Recognition of a COQ10 START domain protein by a nanobody

The target is a coenzyme Q-binding protein COQ10 START domain-containing protein from the bacterial candidate phyla, and the sequence shown may be a single domain of it. The site lies mostly on β-strands, where hydrophobic side chains sit among charged ones. The binder is a 126-residue nanobody (VHH).

Target sequence: MKKTTLHNQWLVKAPVEDVFRLITDFEQFPKHFPKVAKSIQIKKQEGNYLEMDAIVGSFGKEFPVRMKTEILSGKGFISDNDSFKFGTSGHEELLLSKHPDGTLIDYTYRVSIHKAWLRIVATPLIRWYSMKYWEKAVINELKKALEK

Starting binder sequence: QVQLQESGGGLVQPGGSLRLSCAASGFTFSEYYMYWVRQAPEKGLEWVSTINYDGDFKYYKDSVKGRFTVSRDNAKNTLYLQMNSLKPEDAAQYYCAKSGYNFDDSSSSSSLFGYRGQGTQVTVSS

Computed backbone of the complex, before any changes:
């Protein structure tokens, strides 16, 4: 099964600690990033490991996602997600590093589309639009909240 | 079939150094972030270090920053961890890992570091 990998980097002019706090505040994530998540419910938490159920929005639709997330203390998170009703699953890595002008965000998302016909249709759209959408939904919100 | 094989562990005195290696096969190594994790007796897996595709960005748990250096050789499909100034709290089984990502198997695994080798033991004794 082919996996589509999307990768980008962004700079946010704010301290790493502030970016980390906001991007890992999963309980308030729908408040911080309303274009990403309509709701999040934490189902299990063992230290830095979380299992969550979410309702997420993409391309004008809302669908349930199950997520397993490991917080890398002070550095970011990694997550496996499963949109079982939509037939997709993914792995994301979001990592933060200090930059002279703020925080560099290094984001990778690997998505699998389990339905072959959907994979053929959706893969070009995912490659073209998803990182621009994610930038608007997350990075621009981080900048609004944290940059002066 | 992802295969990861760690080596280079051993017994050292506090302040000593070790270099761990991880041979990788069964996936396109250069397309993945690679991780070092460790597990001490009766503890869960603990993230230690991350390196991106090219090695341009390296990330460390705060307690090892300045003492450990992660690197990779994509031509040899090998990940490395240089460990200097070792402390007793660094003693653990060390694993290199590719993040867990499996749709054909149970995603109910409680560890996101599901693709890891057998590990290599690092023992620090005074």
């Amino acid at each position: 099964m082919k996996k589509t990998t999307l990768h980008n980097q962004w700079l946010v002019k704010a301290p790493v600690e502030d970016v980390f706090r906001l991007i890992t505040d999963f309980e308030q994530f729908p408040k911080h990033f309303p274009k990403v998540a309509k709701s999040i419910q934490i189902k299990k938490q063992e230290g830095n490991y979380l299992e969550m159920d979410a309702i997420v929005g993409s391309f004008g639709k809302e669908f349930p996602v199950r997520m397993k997330t490991e917080i890398l203390s002070g550095k970011g998170f990694i997550s496996d997600n499963d949109s079982f009703k939509f037939g997709t699953s993914g792995h994301e890595e979001l990592l933060l590093s200090k930059h002279p002008d703020g925080t560099l965000i290094d984001y990778t998302y690997r998505v699998s589309i389990h339905k072959a016909w959907l994979r053929i249709v959706a893969t070009p759209l995912i490659r073209w639009y998803s990182m621009k959408y994610w930038e608007k939904a997350v990075i621009n919100e981080l900048k609004k909240a944290l940059e002066k | 079939q992802v295969q990861l094989q760690e080596s280079g562990g051993g017994l050292v005195q506090p302040g000593g150094s070790l270099r761990l290696s991880c041979a990788a096969s069964g996936f396109t190594f250069s397309e993945y972030y690679m991780y070092w994790v460790r597990q001490a007796p009766e503890k869960g897996l603990e993230w230690v270090s991350t390196i991106n595709y090219d090695g341009d960005f390296k990330y460390y748990k705060d307690s090892v920053k300045g003492r450990f250096t992660v690197s990779r050789d994509n031509a040899k499909n090998t990940l490395y961890l240089q460990m200097n100034s070792l402390k007793p709290e660094d003693a653990a089984q060390y694993y290199c890992a590719k993040s867990g990502y499996n749709f054909d198997d149970s995603s109910s695994s409680s560890s996101l570091f599901g693709y890891r080798g057998q590990g290599t033991q690092v023992t620090v004794s005074s």

Residues are numbered sequentially along each chain, not by an antibody scheme. Every structure here, and every gain, loss or neutral effect, is a computed estimate rather than a measurement.

In the starting model, all three binding loops (CDR1, CDR2 and CDR3) meet the target. The binder's Leu112 and Phe113, in CDR3, rest against target Glu70 and Ile78. From the framework, Trp47 lies against target Leu72 and Lys75, and Asp62 forms a salt bridge with that lysine. Each variant is made from, and compared with, the best design so far, called the baseline.

1. Thr50Trp + Tyr53Asn + Tyr59Ile alters CDR2. Thr50 grazes target Leu72 and Leu95, Tyr53 lightly touches target Thr5, His7, Thr108 and Arg110, and Tyr59 rests against target Leu95. Were the binder to take on these substitutions, the predicted result would be a loss of binding. The variant cannot be placed reliably on the target. Crowding by tryptophan or the loss of either tyrosine ring could be responsible.

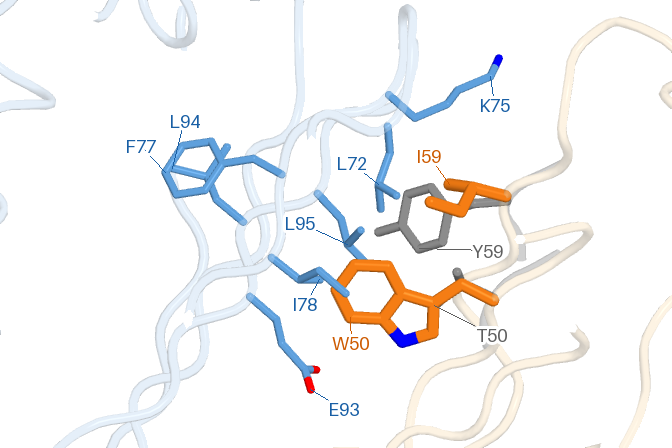
Tyr59Ile and Thr50Trp, with old side chains in gray, new ones in orange, and target residues including Leu72, Ile78 and Leu95 in blue. Only one of the repeated predictions is pictured each time, with dashes for its possible hydrogen bonds; only those that persist from model to model count as bonds in the text.

2. Tyr32Phe + Tyr33Gly + Ser99Lys spans CDR1 and CDR3. Tyr32 brushes target Arg110, Tyr33 lies against target Glu93 and Leu95 and hydrogen-bonds to Asp106, and Ser99 hydrogen-bonds to target His91. For this variant, binding is predicted to deteriorate. Its position is uncertain, but glycine can supply neither the ring nor the hydroxyl of Tyr33, and lysine is probably too long to mimic serine.

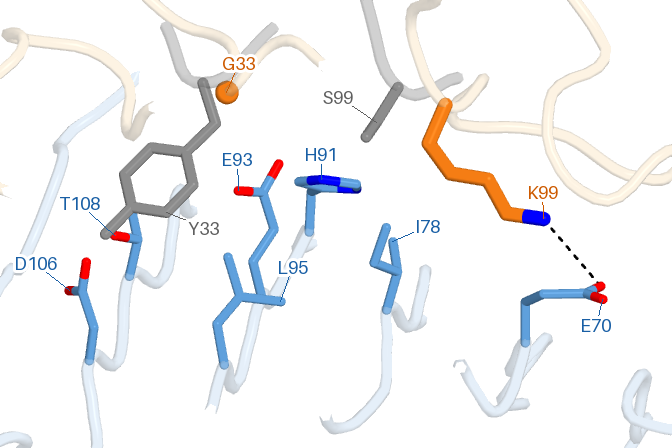
Ser99Lys and Tyr33Gly, with target residues including His91, Glu93, Leu95 and Asp106.

3. Gly100Asn adds a side chain where CDR3 passes close to target Asp80 and His91. Should the binder carry it, its affinity is expected to fall. No dependable bound structure emerges. Glycine may allow a backbone shape or close approach that suits this version of the loop.

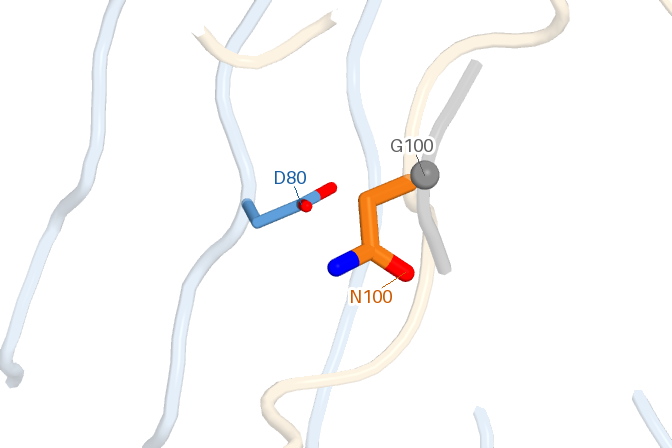
Gly100Asn beside target Asp80.

4. Ser108Gly removes a CDR3 side chain at a position that only skims target Lys68. Set side by side, variant and baseline are predicted to bind about the same, and the baseline is kept. Gly108 has no persistent target contact, while the backbone of binder Gly100 gains a hydrogen bond to target His91. The serine seems to contribute little in this setting.

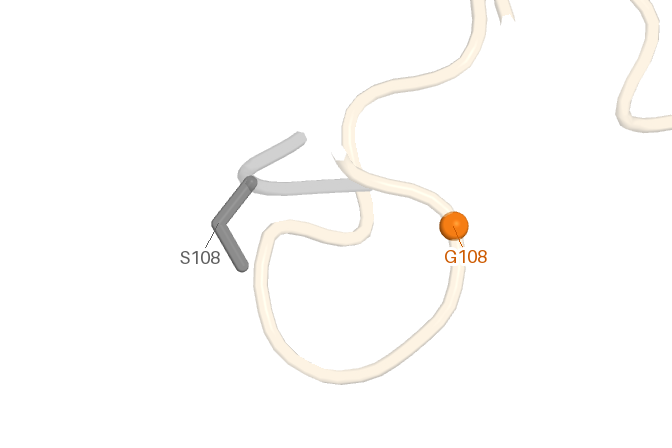
Ser108Gly, with the old binder laid onto the new pose and no target residue near enough to draw.

5. Tyr33Leu + Phe103His replaces the CDR1 tyrosine that meets target Glu93, Leu95 and Asp106, along with a CDR3 ring that grazes target Asn81. Introducing the pair is predicted to lower binding, and the new contacts are unresolved. Leucine is hydrophobic but cannot make the tyrosine's hydrogen bond, a plausible cost, though the histidine may also matter.

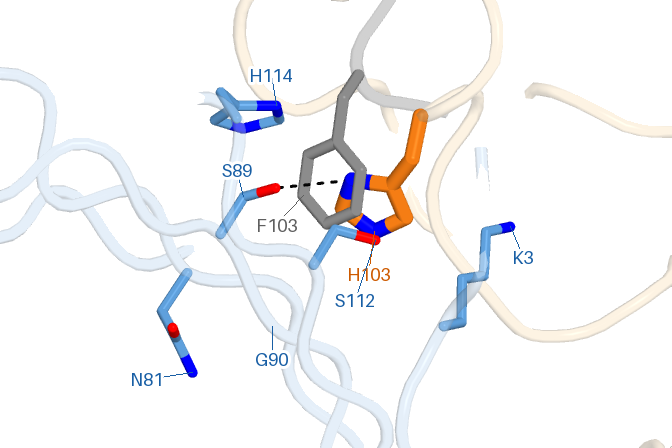
Phe103His, with target residues including Lys3, Asn81 and Ser89.

6. Tyr53Gly + Asn102Asp changes two peripheral positions. Tyr53, in CDR2, skims target Thr5, His7, Thr108 and Arg110, while Asn102, in CDR3, has no regular partner. The pair is best thought of as a predicted downgrade to binding. The model settles on no clear complex, and the sparse original contacts do not explain the loss.

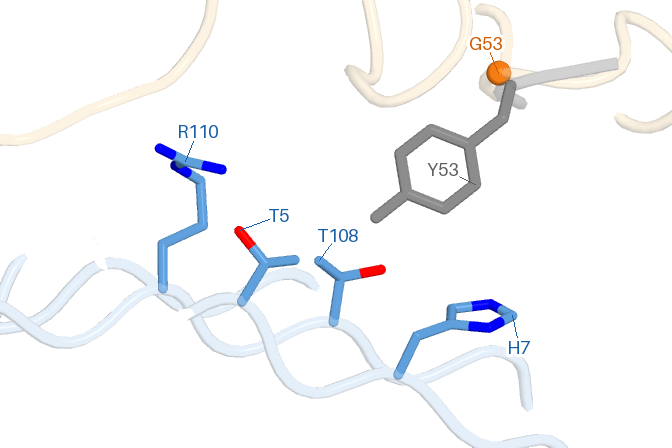
Tyr53Gly, with target Thr5, His7, Thr108 and Arg110.

7. Tyr35Lys replaces a CDR1 residue that leans on target Ile78 and hydrogen-bonds to target Glu93. Were the binder to adopt it, the computed result would be weaker binding. The variant has no trustworthy placement. Lysine could in principle pair with the glutamate, but a flexible charged chain is probably a poor replacement for a ring that covers isoleucine while positioning a hydroxyl.

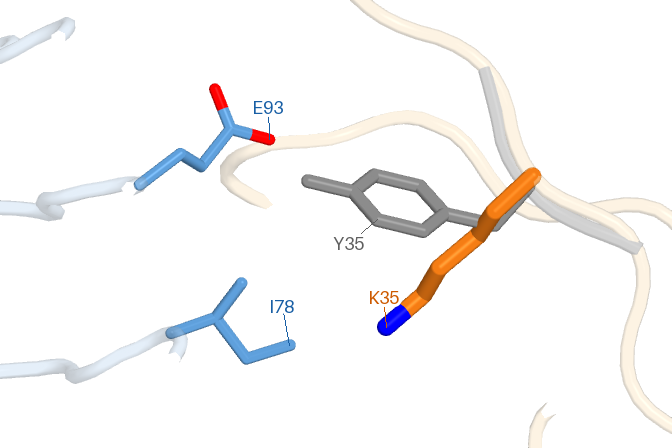
Tyr35Lys laid onto the earlier design's pose, with target Ile78 and Glu93.

8. Gly100Asn + Gly114Ala replaces two CDR3 glycines, the first just touching target Asp80 and His91, the second without a lasting contact. For this variant, modelled binding deteriorates, and the bound geometry is unclear. Gly100Asn alone is unfavorable on this baseline, so the alanine need not be the cause.

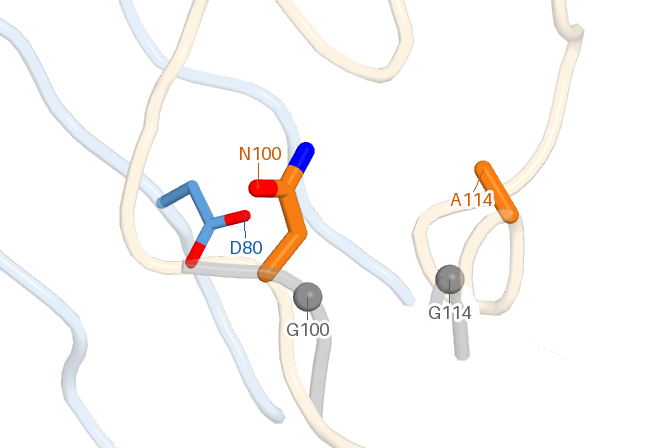
Gly100Asn and Gly114Ala, with target Asp80.

9. Ser109Asp puts a negative charge where CDR3 brushes target Tyr49 and Lys68. Should the binder carry it, its predicted affinity will fall. The complex is too uncertain to show any salt bridge to the lysine. The cost of stripping water from a carboxylate beside the tyrosine ring may outweigh the attraction.

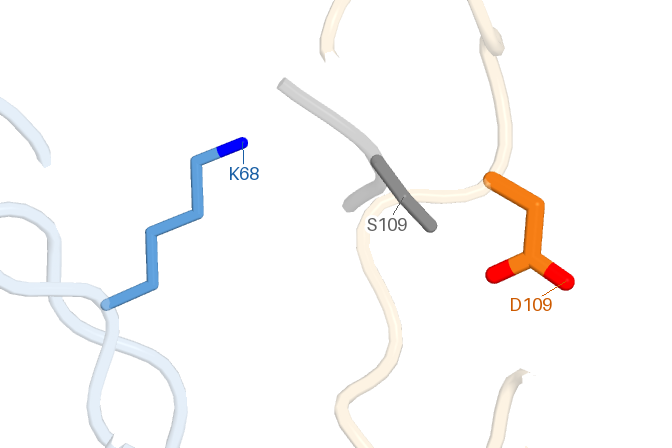
Ser109Asp laid onto the earlier design's pose, with target Lys68.

10. Tyr101Gly removes a CDR3 ring that rests on target Ser89. Against the baseline, the variant is predicted to bind tighter, and it becomes the new baseline. Gly101 only grazes target Asp80, but binder Leu112 gains packing against target Ser79, and binder Phe103 now lies against target Arg66, Lys68, Asp80, Asn81 and Asp82. A small, flexible residue probably lets its neighbors settle more closely onto the strands.

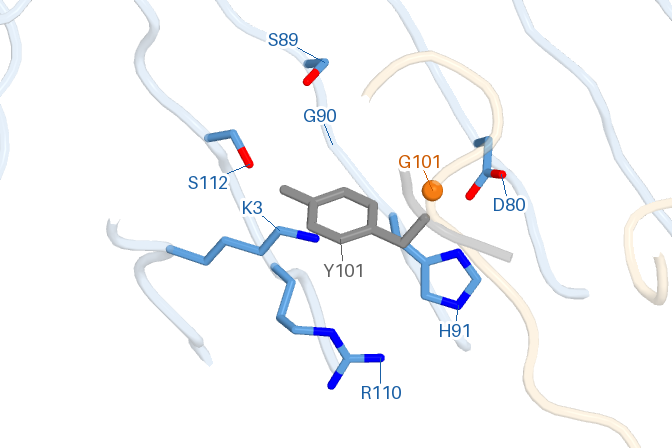
Tyr101Gly, with target residues including Lys3, Asp80, Ser89 and His91.

11. Thr50Met + Phe103Arg changes the CDR2 threonine that skims target Leu72 and Leu95, and the CDR3 ring now seated between target Arg66, Lys68 and Asp80 to Asp82. Introducing both is predicted to lower binding sharply, with no credible complex. Arginine might suit the aspartates, but it gives up the ring and approaches two positive residues. Methionine may also crowd its surroundings.

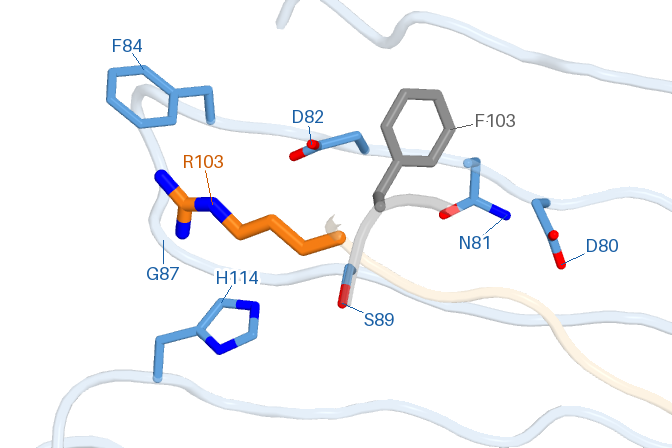
Phe103Arg, with target residues including Asp80, Asn81, Asp82 and Phe84.

12. Tyr35Asn + Phe103Met + Ser110Arg replaces the CDR1 partner of target Ile78 and Glu93, the same seated CDR3 ring, and a CDR3 serine that lightly touches target Tyr49 and Glu51. The set amounts to a large predicted downgrade to binding. Its contacts cannot be assigned. Losing two interface rings is a likely cause, though no substitution is isolated.

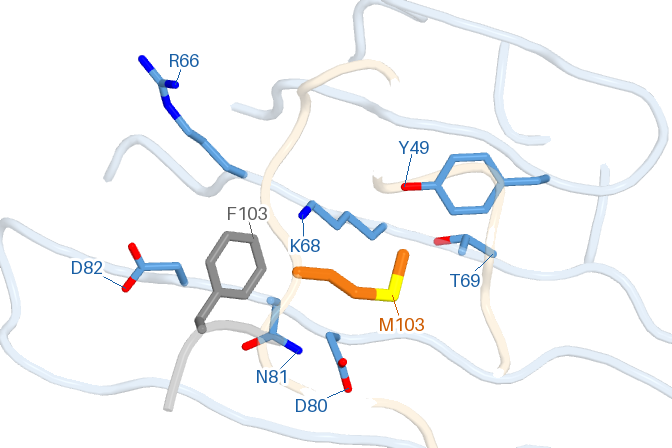
Phe103Met laid onto the earlier design's pose, with target residues including Arg66, Lys68 and Asp80.

13. Phe57Asn + Gly100Asn + Ser109Pro involves CDR2 and CDR3. In the baseline, Phe57 lies against target Leu104, Gly100 skims target Asp80 and His91, and Ser109 grazes target Lys68. Were the binder to take on all three, the predicted result would be a large improvement in binding, and this variant becomes the baseline. Pro109 rests on target Tyr49, whereas Asn57 only brushes target Gln9 and Asp106, and Asn100 target Asp80. Binder Asn102 gains a hydrogen bond to target Lys3, and binder Asp104 a backbone hydrogen bond to target Lys68. Binder Phe103 reaches target Met67, although Phe113 loses its packing against target Glu70. Proline may stiffen the loop in a useful shape, but the credit cannot be divided. Gly100Asn, unfavorable earlier, is either accommodated or outweighed here.

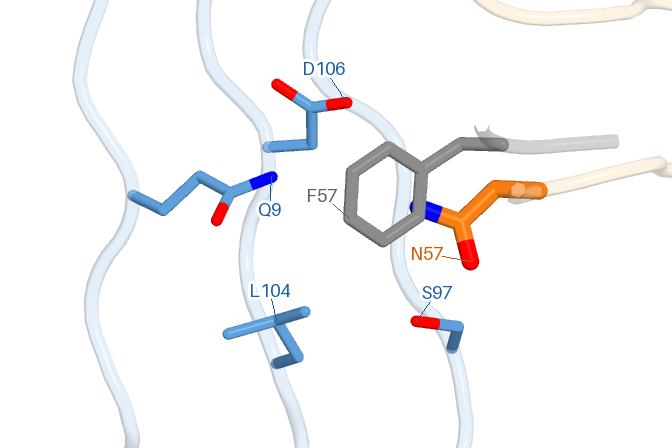
Phe57Asn, with target Gln9, Ser97, Leu104 and Asp106.

14. Ser108Gly recurs, now at a CDR3 serine that makes a backbone hydrogen bond to target Tyr49. For this variant, binding is expected to deteriorate, and the baseline stands. Gly108 keeps that bond, but binder Ser107 loses its backbone hydrogen bond to target Lys44. Flexibility that was harmless when this segment hardly met the target may be costly once it is engaged.

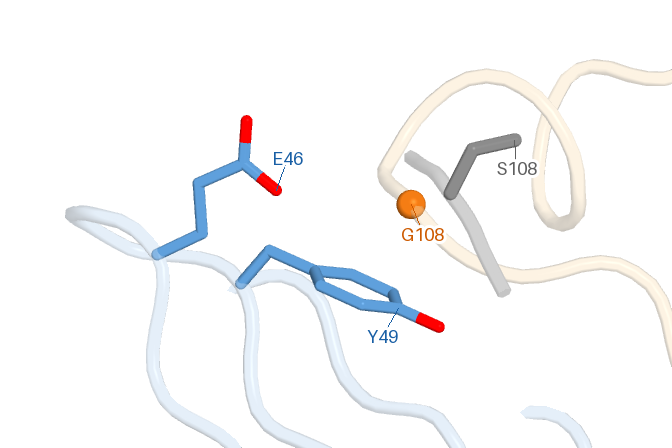
Ser108Gly, with target Glu46 and Tyr49.

15. Tyr32Asn + Phe103Tyr changes a CDR1 ring resting on target Arg110 and the CDR3 ring seated against target Arg66 to Lys68 and Asp80 to Asp82. Should the binder carry both, its affinity is predicted to rise, and the pair is kept. Asn32 only grazes the arginine, while Tyr103 retains all the phenylalanine's partners. Binder Ser107 and Ser108 gain backbone hydrogen bonds to target Lys68 and Lys44, respectively. Binder Tyr53 trades a hydrogen bond to target Thr108 for packing against it and loses its packing with target His7, and binder Asp104 loses a salt bridge to target Lys68. A hydroxylated ring plausibly suits the polar patch around it, but either substitution could drive the gain.

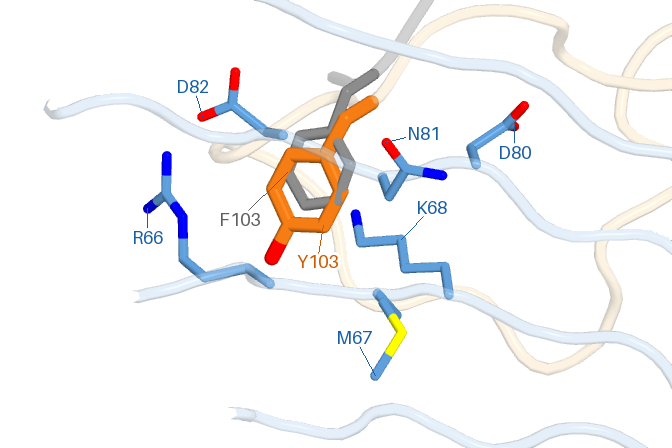
Phe103Tyr, with target Arg66, Met67, Lys68, Asp80, Asn81 and Asp82.

The best design overall carries Tyr32Asn + Phe57Asn + Gly100Asn + Tyr101Gly + Phe103Tyr + Ser109Pro. It is predicted to bind far better than the starting design, and its interface is modelled with moderate confidence.

Final binder sequence: QVQLQESGGGLVQPGGSLRLSCAASGFTFSENYMYWVRQAPEKGLEWVSTINYDGDNKYYKDSVKGRFTVSRDNAKNTLYLQMNSLKPEDAAQYYCAKSNGNYDDSSSPSSLFGYRGQGTQVTVSS

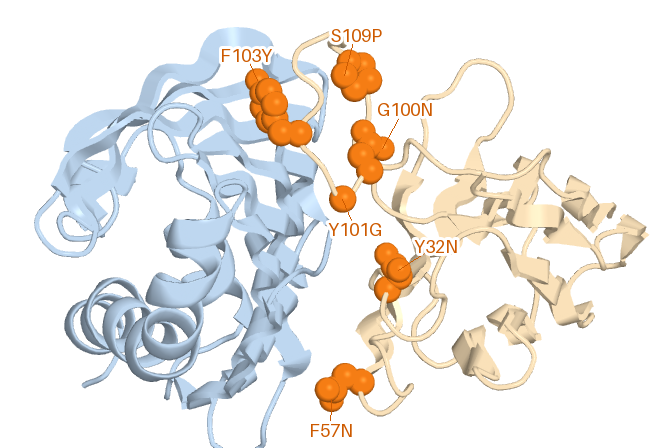
The whole final complex, with the target in pale blue, the binder in pale orange and the side chains that differ from the start as orange spheres.

The predictions favor tyrosines that combine packing with hydrogen bonding at binder positions 33, 35 and 59, over the target surface around Ile78, Glu93 and Leu95. Of these, only Tyr35 is tested alone. Binder Trp47, Leu112 and Phe113 add hydrophobic contact, and Asp62 pairs with target Lys75, though none of them is varied.

In CDR3, the predictions favor serine at 99 to bond with target His91, glycine at 101, and a phenylalanine or tyrosine ring at 103 across the target strands bearing Lys68 and Asp80. They also favor keeping serine at 108 once that segment engages target Lys44 and Tyr49. Proline at 109 and asparagines at 32, 57 and 100 are supported only in combination.

The predictions argue against stripping the central aromatic residues, and against adding a charge merely because an opposite one lies nearby, as at binder positions 35 and 109. They also caution that a loop substitution, such as those at 100 and 108, can fare differently once its neighbors change.